# Antibody changes against a Fic/DOC family protein

The target, a Fic/DOC family protein from Lachnospiraceae: MPYQTFGGADLFPNIYDKAVRYLFGFATNQVFRDGNKRTAAITMLVFLHFNDIELDISSSELAQVTLDVANKKLTEEQVKQFLIKHTI

The starting antibody Fv, numbered sequentially along each chain: VH: QVQLQQSGAELAKPGASVNLSCKASGYTFTGYKIHWVKQRPGQGLEWIGYIKALLGYISYNQQFKDKATLTADKSSSTAYMQLSRLTYEDSSVYYCARIGLGGDFSSYGLAVWGTGTTVTVSS VL: DVLMTQIPLSLPVSLGDQASISCRSSQNLDDTYTSPLLEWYLQKPGQSPKLLIYKVSNRASGVPDRFSGSGSGTDFTLKISRVEAEDLGVYYCFQRVQDPSTFGSGTKLEIK

Backbone model:
């Protein structure tokens, strides 16, 4: 089985789900400035970092992901799978 | 100096199991996946899977999901691969590897490799 | 699963020759947001594999500039501008775009 559920399973999806929610929350709540998209990406990266998750993508590449979230080109599940794919 | 130190050669009989180890040093063990790779004598490389110890996240190549069991011990910074129900085709060198060269991530591919553990299955 | 096909399987050369190794994937490896996770490795006899190129075209630390990678989609190439004796061995391409990650079959670079 590619996925096995035991006591740690809720923590594992919860970290990525929270990271995605941070990104979506900041990207869709962009009332004032385009600078908030970069801040959203950095906030998500800091949250992942404190949970020992590092990505093999640059902050500018992630900013492009954030822009596409703001333009409704990506779903939460697509971003989650992207983060998992690029986890080192 | 990031290093992966692999356990010594194993000689086993068909049907037995062996447990291979890969001890990490020089970095935060839980922050990186440990990949496992098989190479039969004179043959190419086969990706077995990886484990990320902190998350408990494991990915297996389907070919190996009934052969290999990946675990990790955070307290000793050691990843393990158990090979079960050994056959002659499991005779190979097994490598562990991780992404990046050091903490600056200057190389994003599998830049750090162990020296490999030779497993020989013989009657 | 993504099948990685390398051509040629054996590449005899003289020292100083240019060498070119092709890797073709059974599925498109393009990523909208980053270069594909496509890598090249050299394995010399009796040694662990060594990373040469990551993300298609980036040389790993310490890799000479005579090595270059290129490609997109399903077609990727490793070039060596002037082969030296230390370059002999088996070259593998490797994709980490989709699990299971997969290696190419290998290309043996050897003296003619």
């Amino acid at each position: 089985m590619p996925y096995q559920t035991f006591g740690g399973a809720d923590l594992f999806p919860n970290i990525y789900d929270k990271a995605v929610r941070y990104l979506f929350g900041f990207a869709t709540n962009q009332v004032f400035r385009d600078g908030n998209k970069r801040t959203a990406a950095i906030t998500m990266l800091v949250f992942l970092h404190f949970n020992d998750i590092e990505l093999d993508i640059s902050s500018s590449e992630l900013a492009q992901v954030t822009l596409d979230v703001a333009n409704k080109k990506l779903t939460e599940e697509q971003v989650k799978q992207f983060l998992i794919k690029h986890t080192i | 100096q990031v290093q992966l130190q692999q356990s010594g050669a194993e000689l086993a009989k068909p049907g037995a199991s062996v447990n291979l180890s890969c001890k990490a040093s020089g970095y935060t063990f839980t922050g990186y996946k440990i990949h496992w790779v098989k190479q039969r004598p004179g043959q190419g490389l086969e990706w077995i899977g990886y484990i990320k110890a902190l998350l408990g996240y494991i990915s297996y190549n389907q070919q190996f999901k009934d052969k290999a069991t990946l675990t990790a011990d955070k307290s000793s910074s050691t990843a393990y691969m158990q090979l079960s129900r050994l056959t002659y085709e499991d005779s190979s060198v097994y490598y562990c590897a991780r992404i990046g060269l050091g903490g600056d991530f200057s190389s994003y591919g599998l830049a750090v490799w162990g020296t490999g553990t030779t497993v020989t299955v013989s009657s | 699963d993504v099948l990685m096909t390398q051509i040629p399987l054996s590449l005899p050369v003289s020292l100083g020759d240019q060498a070119s190794i092709s890797c073709r994937s059974s599925q498109n490896l393009d990523d909208t947001y980053t270069s594909p996770l496509l890598e090249w490795y050299l394995q010399k006899p009796g040694q662990s594999p060594k990373l040469l190129i990551y993300k298609v075209s980036n040389r790993a630390s310490g890799v000479p500039d005579r090595f270059s990678g290129s490609g997109s989609g399903t077609d990727f190439t490793l070039k060596i501008s002037r082969v030296e004796a230390e370059d002999l061995g088996v070259y593998y391409c490797f994709q980490r775009v989709q699990d299971p990650s997969t290696f190419g079959s290998g290309t043996k670079l050897e003296i003619k």

All structures and binding effects here are computed predictions, not laboratory measurements.

## Design 1

Q: With heavy-chain Tyr57→Leu + light-chain Arg96→Glu, is the predicted binding stronger or weaker than at the start?

A: Weaker, so both are dropped. Heavy-chain Tyr57 (CDR-H2) rests against target Phe12 and Ile84, and light-chain Arg96 (CDR-L3) forms a salt bridge with target Asp56. Neither replacement holds a contact, and the antibody shifts. Bringing a negative charge toward Asp56 is a plausible cause.

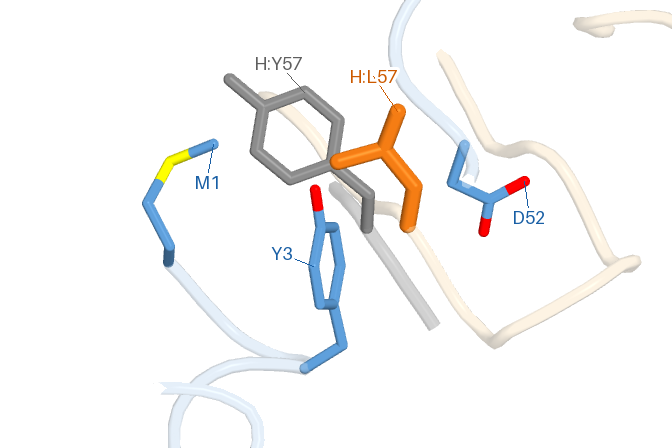
Heavy-chain Tyr57→Leu, with the old binder laid onto the new pose, shows the old side chain in gray, the new in orange, and target Met1, Tyr3 and Asp52 in blue. In every panel, a dashed line is a polar contact in that particular model; the description keeps to bonds found in a majority of the models.

## Design 2

Q: Would heavy-chain Leu55→Glu + Leu101→Ser hurt predicted binding?

A: No, it should help, and this becomes the working design. In CDR-H2, Glu55 trades leucine's packing on target Phe12 and Ile53 for a hydrogen bond and packing with target Tyr16. In CDR-H3, Ser101 grazes target Glu54 and Ile88, where leucine had no stable contact. Heavy-chain Tyr108 and the Gly102 backbone gain hydrogen bonds to target Glu54, and Tyr108 meets target Ile88. The smaller serine may let the loop settle, though neither change is tested alone.

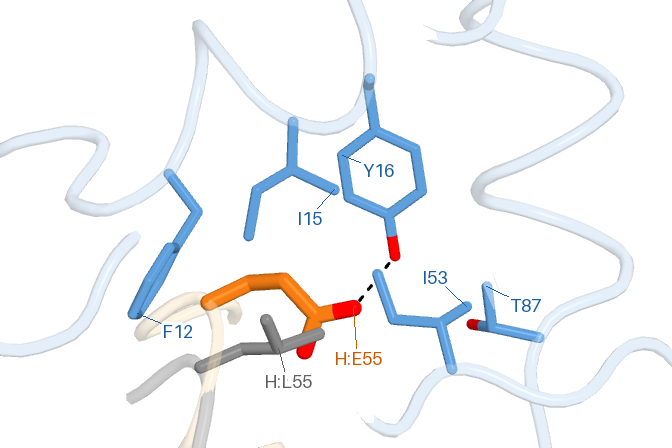
Heavy-chain Leu55→Glu is shown with target Phe12, Tyr16 and Ile53.

## Design 3

Q: What is the predicted effect of heavy-chain Tyr57→Leu + light-chain Thr32→Lys?

A: Positive, and both join the working design. Heavy-chain Leu57 keeps tyrosine's packing on target Ile84. In CDR-L1, Thr32 had no lasting contact, whereas Lys32 forms a salt bridge with target Asp68, despite lying near the positive target Lys73. Other salt bridges rearrange: light-chain Lys55 switches from target Glu61 to Asp56, while light-chain Asp31 and Arg96 lose theirs. The new lysine is the likelier contributor. Since leucine is tolerated here, suspicion in Design 1 falls on light-chain Glu96.

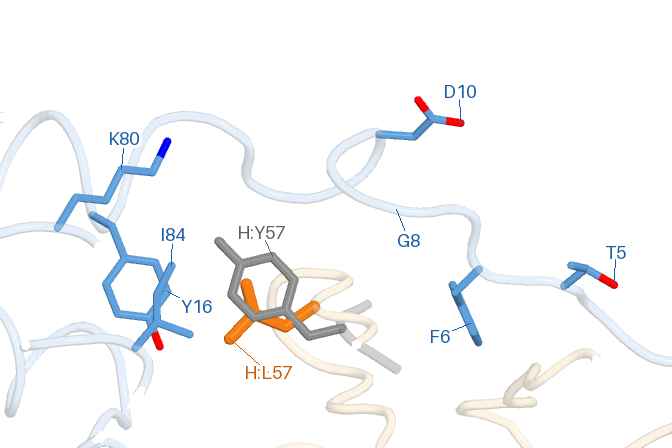
Heavy-chain Tyr57→Leu is shown with target Phe6, Tyr16 and Ile84.

## Design 4

Q: What binding outcome is expected from light-chain Thr34→Asp + Val97→Met?

A: A reduction, so neither is kept. In CDR-L1, Thr34 lies against target Ile57 and hydrogen-bonds to target Glu61. Aspartate loses that bond and sits near the negative target Asp56 and Glu61, which probably repel it. In CDR-L3, Met97 loses the backbone hydrogen bond that valine made to target Lys85, so either change could be responsible.

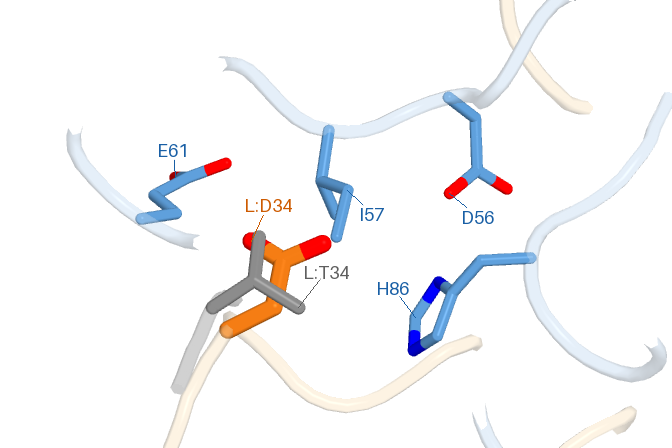
Light-chain Thr34→Asp is shown with target Asp56, Ile57 and Glu61.

## Design 5

Q: Does heavy-chain Ile51→Asp + light-chain Tyr33→Lys make the antibody stick better in the model?

A: No, predicted binding is far worse, and both are discarded. Light-chain Tyr33 (CDR-L1) packs against target Gln64, Val65, Asp68 and Phe82 and hydrogen-bonds to Asp68. Lysine reaches only target Val65 and Leu74, suggesting that a flexible, charged chain cannot replace the ring. Heavy-chain Ile51 (CDR-H2) only brushed target Phe6, but aspartate could disturb the antibody's own packing. The pose shifts, and hydrogen bonds to target Tyr16 and Glu54 disappear.

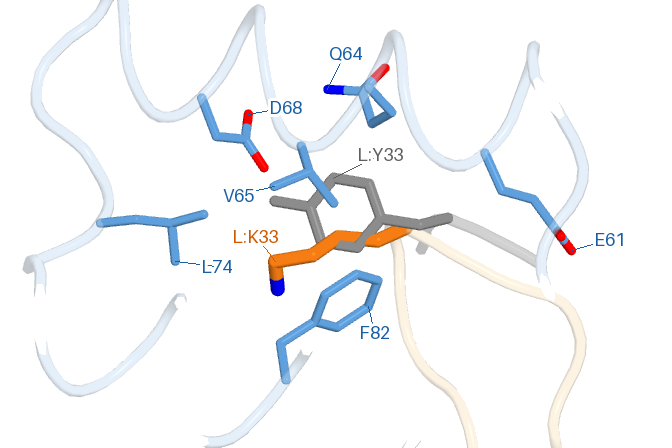
Light-chain Tyr33→Lys is shown with target Gln64, Val65, Asp68, Leu74 and Phe82.

## Design 6

Q: Is the light-chain Asp31→Gln + Tyr33→Met variant predicted to bind more strongly or more weakly than the working design?

A: Much more weakly, so it is set aside. Light-chain position 31 (CDR-L1) only skims target His86 with either residue. Light-chain Met33 retains greasy contact with target Val65 and Phe82 but loses target Gln64 and the hydrogen bond to Asp68. Together with Design 5, this suggests the site needs both a ring and a hydroxyl, although both designs carry a second change.

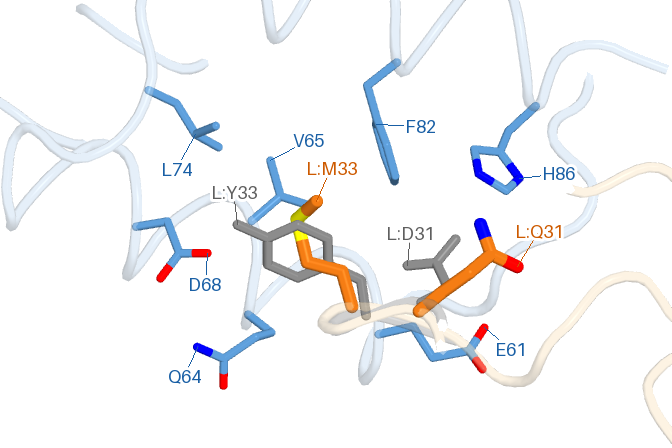
Light-chain Tyr33→Met + Asp31→Gln is shown with target Gln64, Val65, Asp68, Phe82 and His86.

## Design 7

Q: Would light-chain Asp31→Glu harm binding in the model?

A: No, likely no real effect, and aspartate stays. Where aspartate just grazes target Phe82 and His86, the longer glutamate forms a salt bridge with target Lys85 and a hydrogen bond to His86. These bring no predicted gain, perhaps because water competes for the same polar groups.

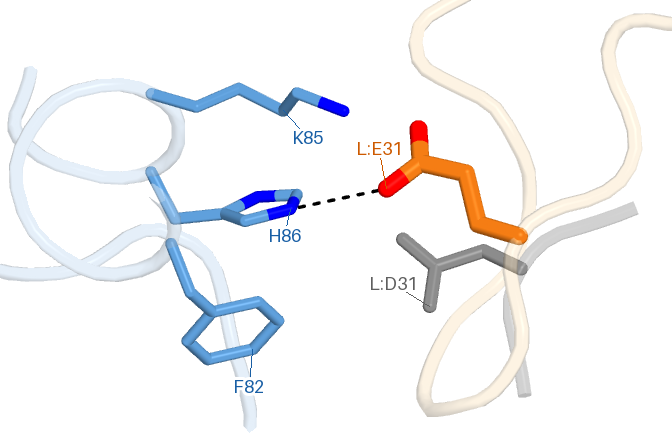
Light-chain Asp31→Glu is shown with target Phe82, Lys85 and His86.

## Design 8

Q: How would you sum up the predicted effect of heavy-chain Leu54→Arg + Glu55→Leu?

A: Neutral, so the working design stands. In CDR-H2, Arg54 exchanges leucine's packing on target Phe12 and Asp52 for a salt bridge with Asp52. Heavy-chain Leu55 gives up the hydrogen bond to target Tyr16 but nestles against Ile15, Tyr16 and Ile53. Salt bridges form on the light chain, while CDR-H3 loses its hydrogen bonds to target Glu54. Gains and losses may cancel.

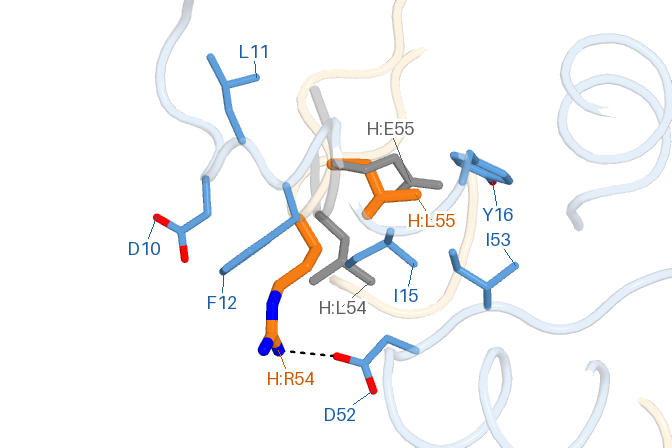
Heavy-chain Glu55→Leu + Leu54→Arg is shown with target Phe12, Ile15, Tyr16, Asp52 and Ile53.

## Design 9

Q: What is the modelled binding outcome of light-chain Leu37→Val?

A: No meaningful shift, and leucine remains. This CDR-L1 residue leans on target Lys85 and His86, while the shorter valine scarcely reaches His86. Light-chain Asp31 gains a salt bridge with target Lys85, so the lost packing is either minor or compensated.

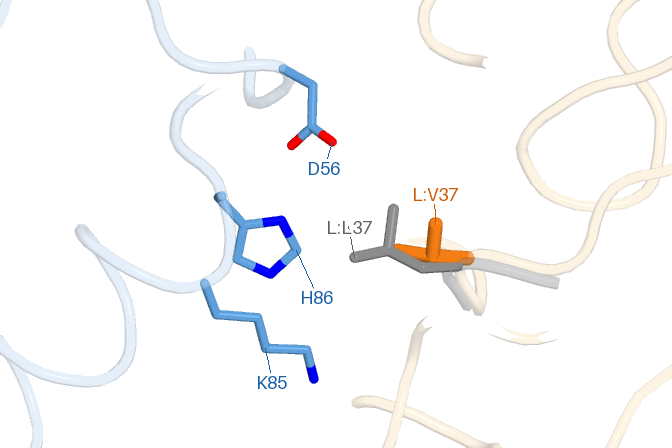
Light-chain Leu37→Val is shown with target Asp56, Lys85 and His86.

## Design 10

Q: Is heavy-chain Leu54→Asn expected to improve the antibody's hold on the target?

A: Yes, predicted binding improves, and it enters the working design. Leucine packs on target Phe12 and Asp52, yet asparagine makes no steady contact. Heavy-chain Glu55 loses its hydrogen bond to target Tyr16 and gains packing on target Ile53, while light-chain Arg96 regains its salt bridge with target Asp56. These contacts do not clearly explain the gain, though a small polar residue may suit the loop better.

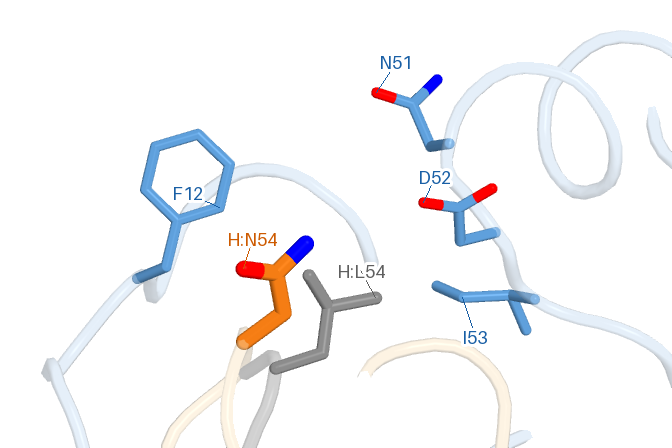
Heavy-chain Leu54→Asn is shown with target Phe12, Asn51, Asp52 and Ile53.

## Design 11

Q: Which better describes heavy-chain Lys33→Glu + Lys52→Arg: a stronger predicted binder or a weaker one?

A: A far weaker one, and both lysines stay. Heavy-chain Lys33 (CDR-H1) hydrogen-bonds to the backbone of target Ile84 and Thr87, packs on Thr87 and Ile88, and pairs its own backbone with Ile88. Heavy-chain Lys52 (CDR-H2) bonds to the backbone of target Asp52 and touches Thr87. The variant cannot be placed reliably on the target, so its contacts are unknown. Charge reversal is the likelier culprit, since glutamate cannot donate hydrogen bonds to backbone carbonyls, but arginine's bulk may also matter.

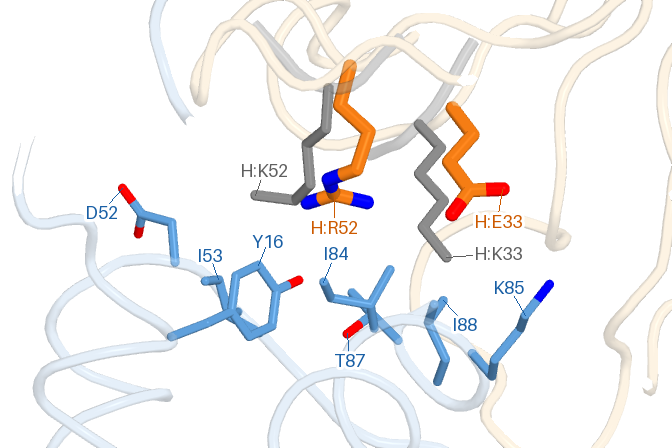
Heavy-chain Lys52→Arg + Lys33→Glu is shown with target Asp52, Ile84, Thr87 and Ile88.

## Design 12

Q: Would heavy-chain Tyr32→Leu + Ile99→Trp hurt how the antibody sticks?

A: Yes, it is predicted to hurt, so neither is adopted. Heavy-chain positions 32 (CDR-H1) and 99 (CDR-H3) touch target Ile88 both before and after. However, heavy-chain Lys33 loses its backbone pairing with Ile88, and CDR-H3 loses its hydrogen bonds to target Glu54. Reshaping this hydrophobic cradle, perhaps through tryptophan's bulk, seems to misalign nearby polar contacts.

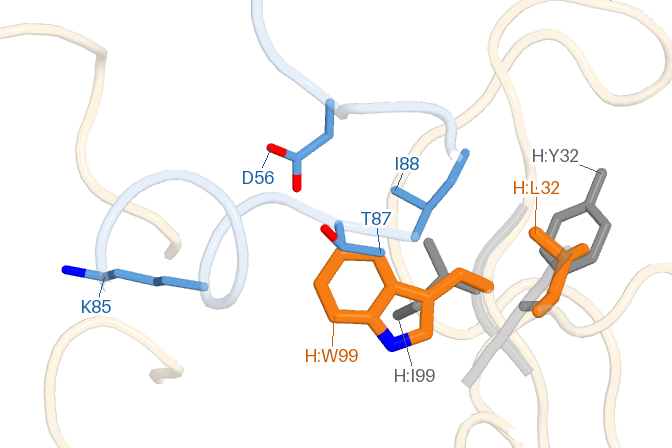
Heavy-chain Ile99→Trp + Tyr32→Leu is shown with target Thr87 and Ile88.

## Design 13

Q: What does heavy-chain Ile51→Leu + Gly102→Thr do to predicted binding?

A: Little, and the working design is unchanged. Neither residue at heavy-chain position 51 holds a contact. In CDR-H3, Thr102 keeps glycine's backbone hydrogen bond to target Glu54 and adds one from its hydroxyl. The extra bond brings no evident benefit, possibly because Glu54 already has partners.

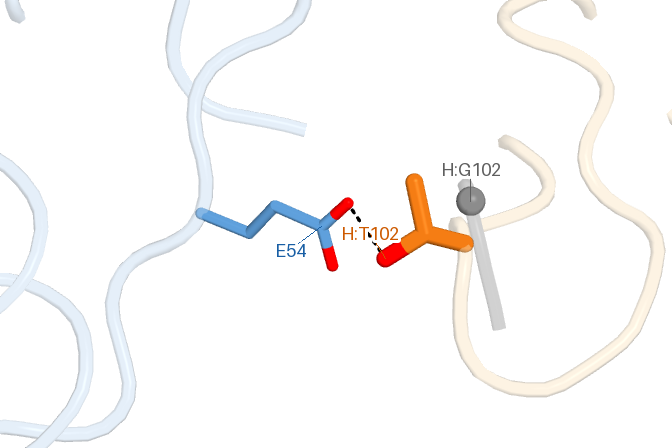
Heavy-chain Gly102→Thr is shown with target Glu54.

## Design 14

Q: What binding outcome is predicted for light-chain Ser35→Asn?

A: No meaningful shift, so serine stays. Both small polar residues only brush target Glu61 from CDR-L1, which suggests a peripheral position.

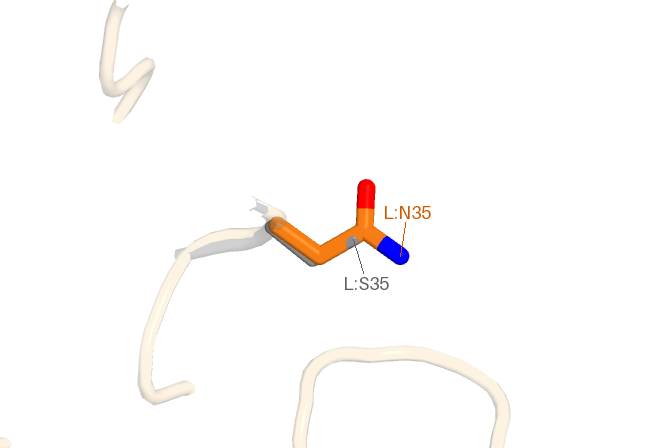
Light-chain Ser35→Asn is shown with no target residue close enough to be drawn.

## Design 15

Q: Does heavy-chain Ser101→Gly + light-chain Thr34→Val give the antibody a better predicted grip?

A: No, modelled binding stays roughly where it was, and neither is kept. Heavy-chain Gly101 grazes target Glu54 and Ile88 as serine does. Light-chain Val34, shaped like threonine, packs on target Ile57 and Glu61 without the hydrogen bond. That bond appears dispensable, which points to charge as aspartate's problem in Design 4.

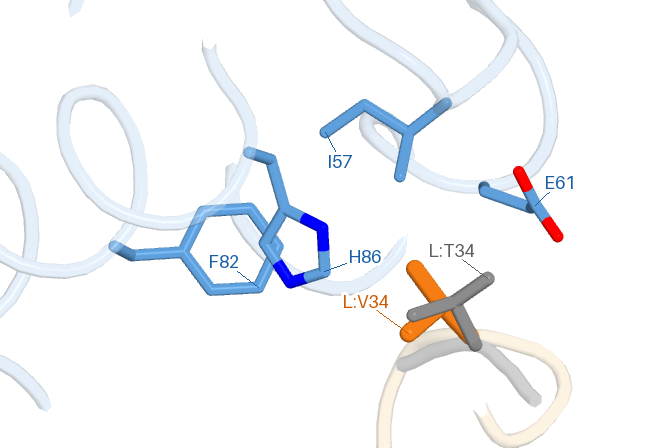
Light-chain Thr34→Val is shown with target Ile57, Glu61, Phe82 and His86.

## The overall best

Design 10 is best overall, with a confidently modelled interface and far better predicted binding than the start. It carries heavy-chain Leu54→Asn + Leu55→Glu + Tyr57→Leu + Leu101→Ser and light-chain Thr32→Lys.

Its sequence: VH: QVQLQQSGAELAKPGASVNLSCKASGYTFTGYKIHWVKQRPGQGLEWIGYIKANEGLISYNQQFKDKATLTADKSSSTAYMQLSRLTYEDSSVYYCARIGSGGDFSSYGLAVWGTGTTVTVSS VL: DVLMTQIPLSLPVSLGDQASISCRSSQNLDDKYTSPLLEWYLQKPGQSPKLLIYKVSNRASGVPDRFSGSGSGTDFTLKISRVEAEDLGVYYCFQRVQDPSTFGSGTKLEIK

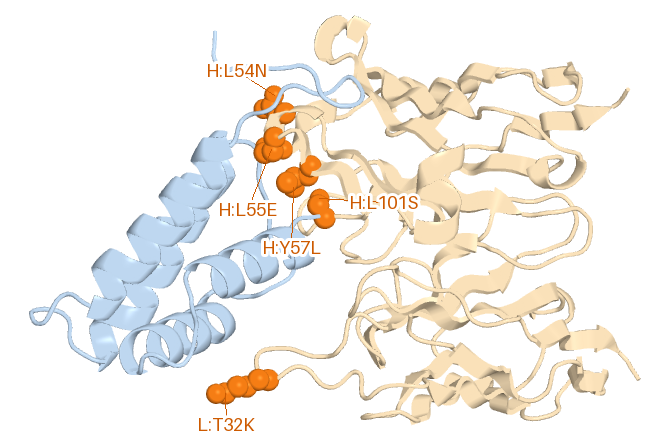
The whole final complex shows the target in pale blue, the binder in pale orange, and side chains that differ from the start as orange spheres.

## What this target wants

The predictions favor keeping two apparent anchors, though both are inferred from paired changes. Light-chain Tyr33 lays its ring against target Val65 and Phe82 and bonds to Asp68. Heavy-chain Lys33 grips the backbone around target Thr87 and Ile88, supported by heavy-chain Lys52 and by hydrophobic Tyr32 and Ile99.

The target's acidic residues favor positive or hydrogen-donating partners: light-chain Lys32 for Asp68, light-chain Lys55 and Arg96 for Asp56, and heavy-chain Tyr108 and the Gly102 backbone for Glu54. The predictions also favor small residues at heavy-chain 101, asparagine at heavy-chain 54, and uncharged threonine or valine at light-chain 34. Heavy-chain Glu55 and Leu57 supply packing around target Tyr16, while light-chain 35 and 37 tolerate conservative changes.

The predictions argue against replacing either anchor, crowding target Ile88, or placing negative charge near target Asp56 and Glu61. An added hydrogen bond or salt bridge does not by itself ensure better predicted binding.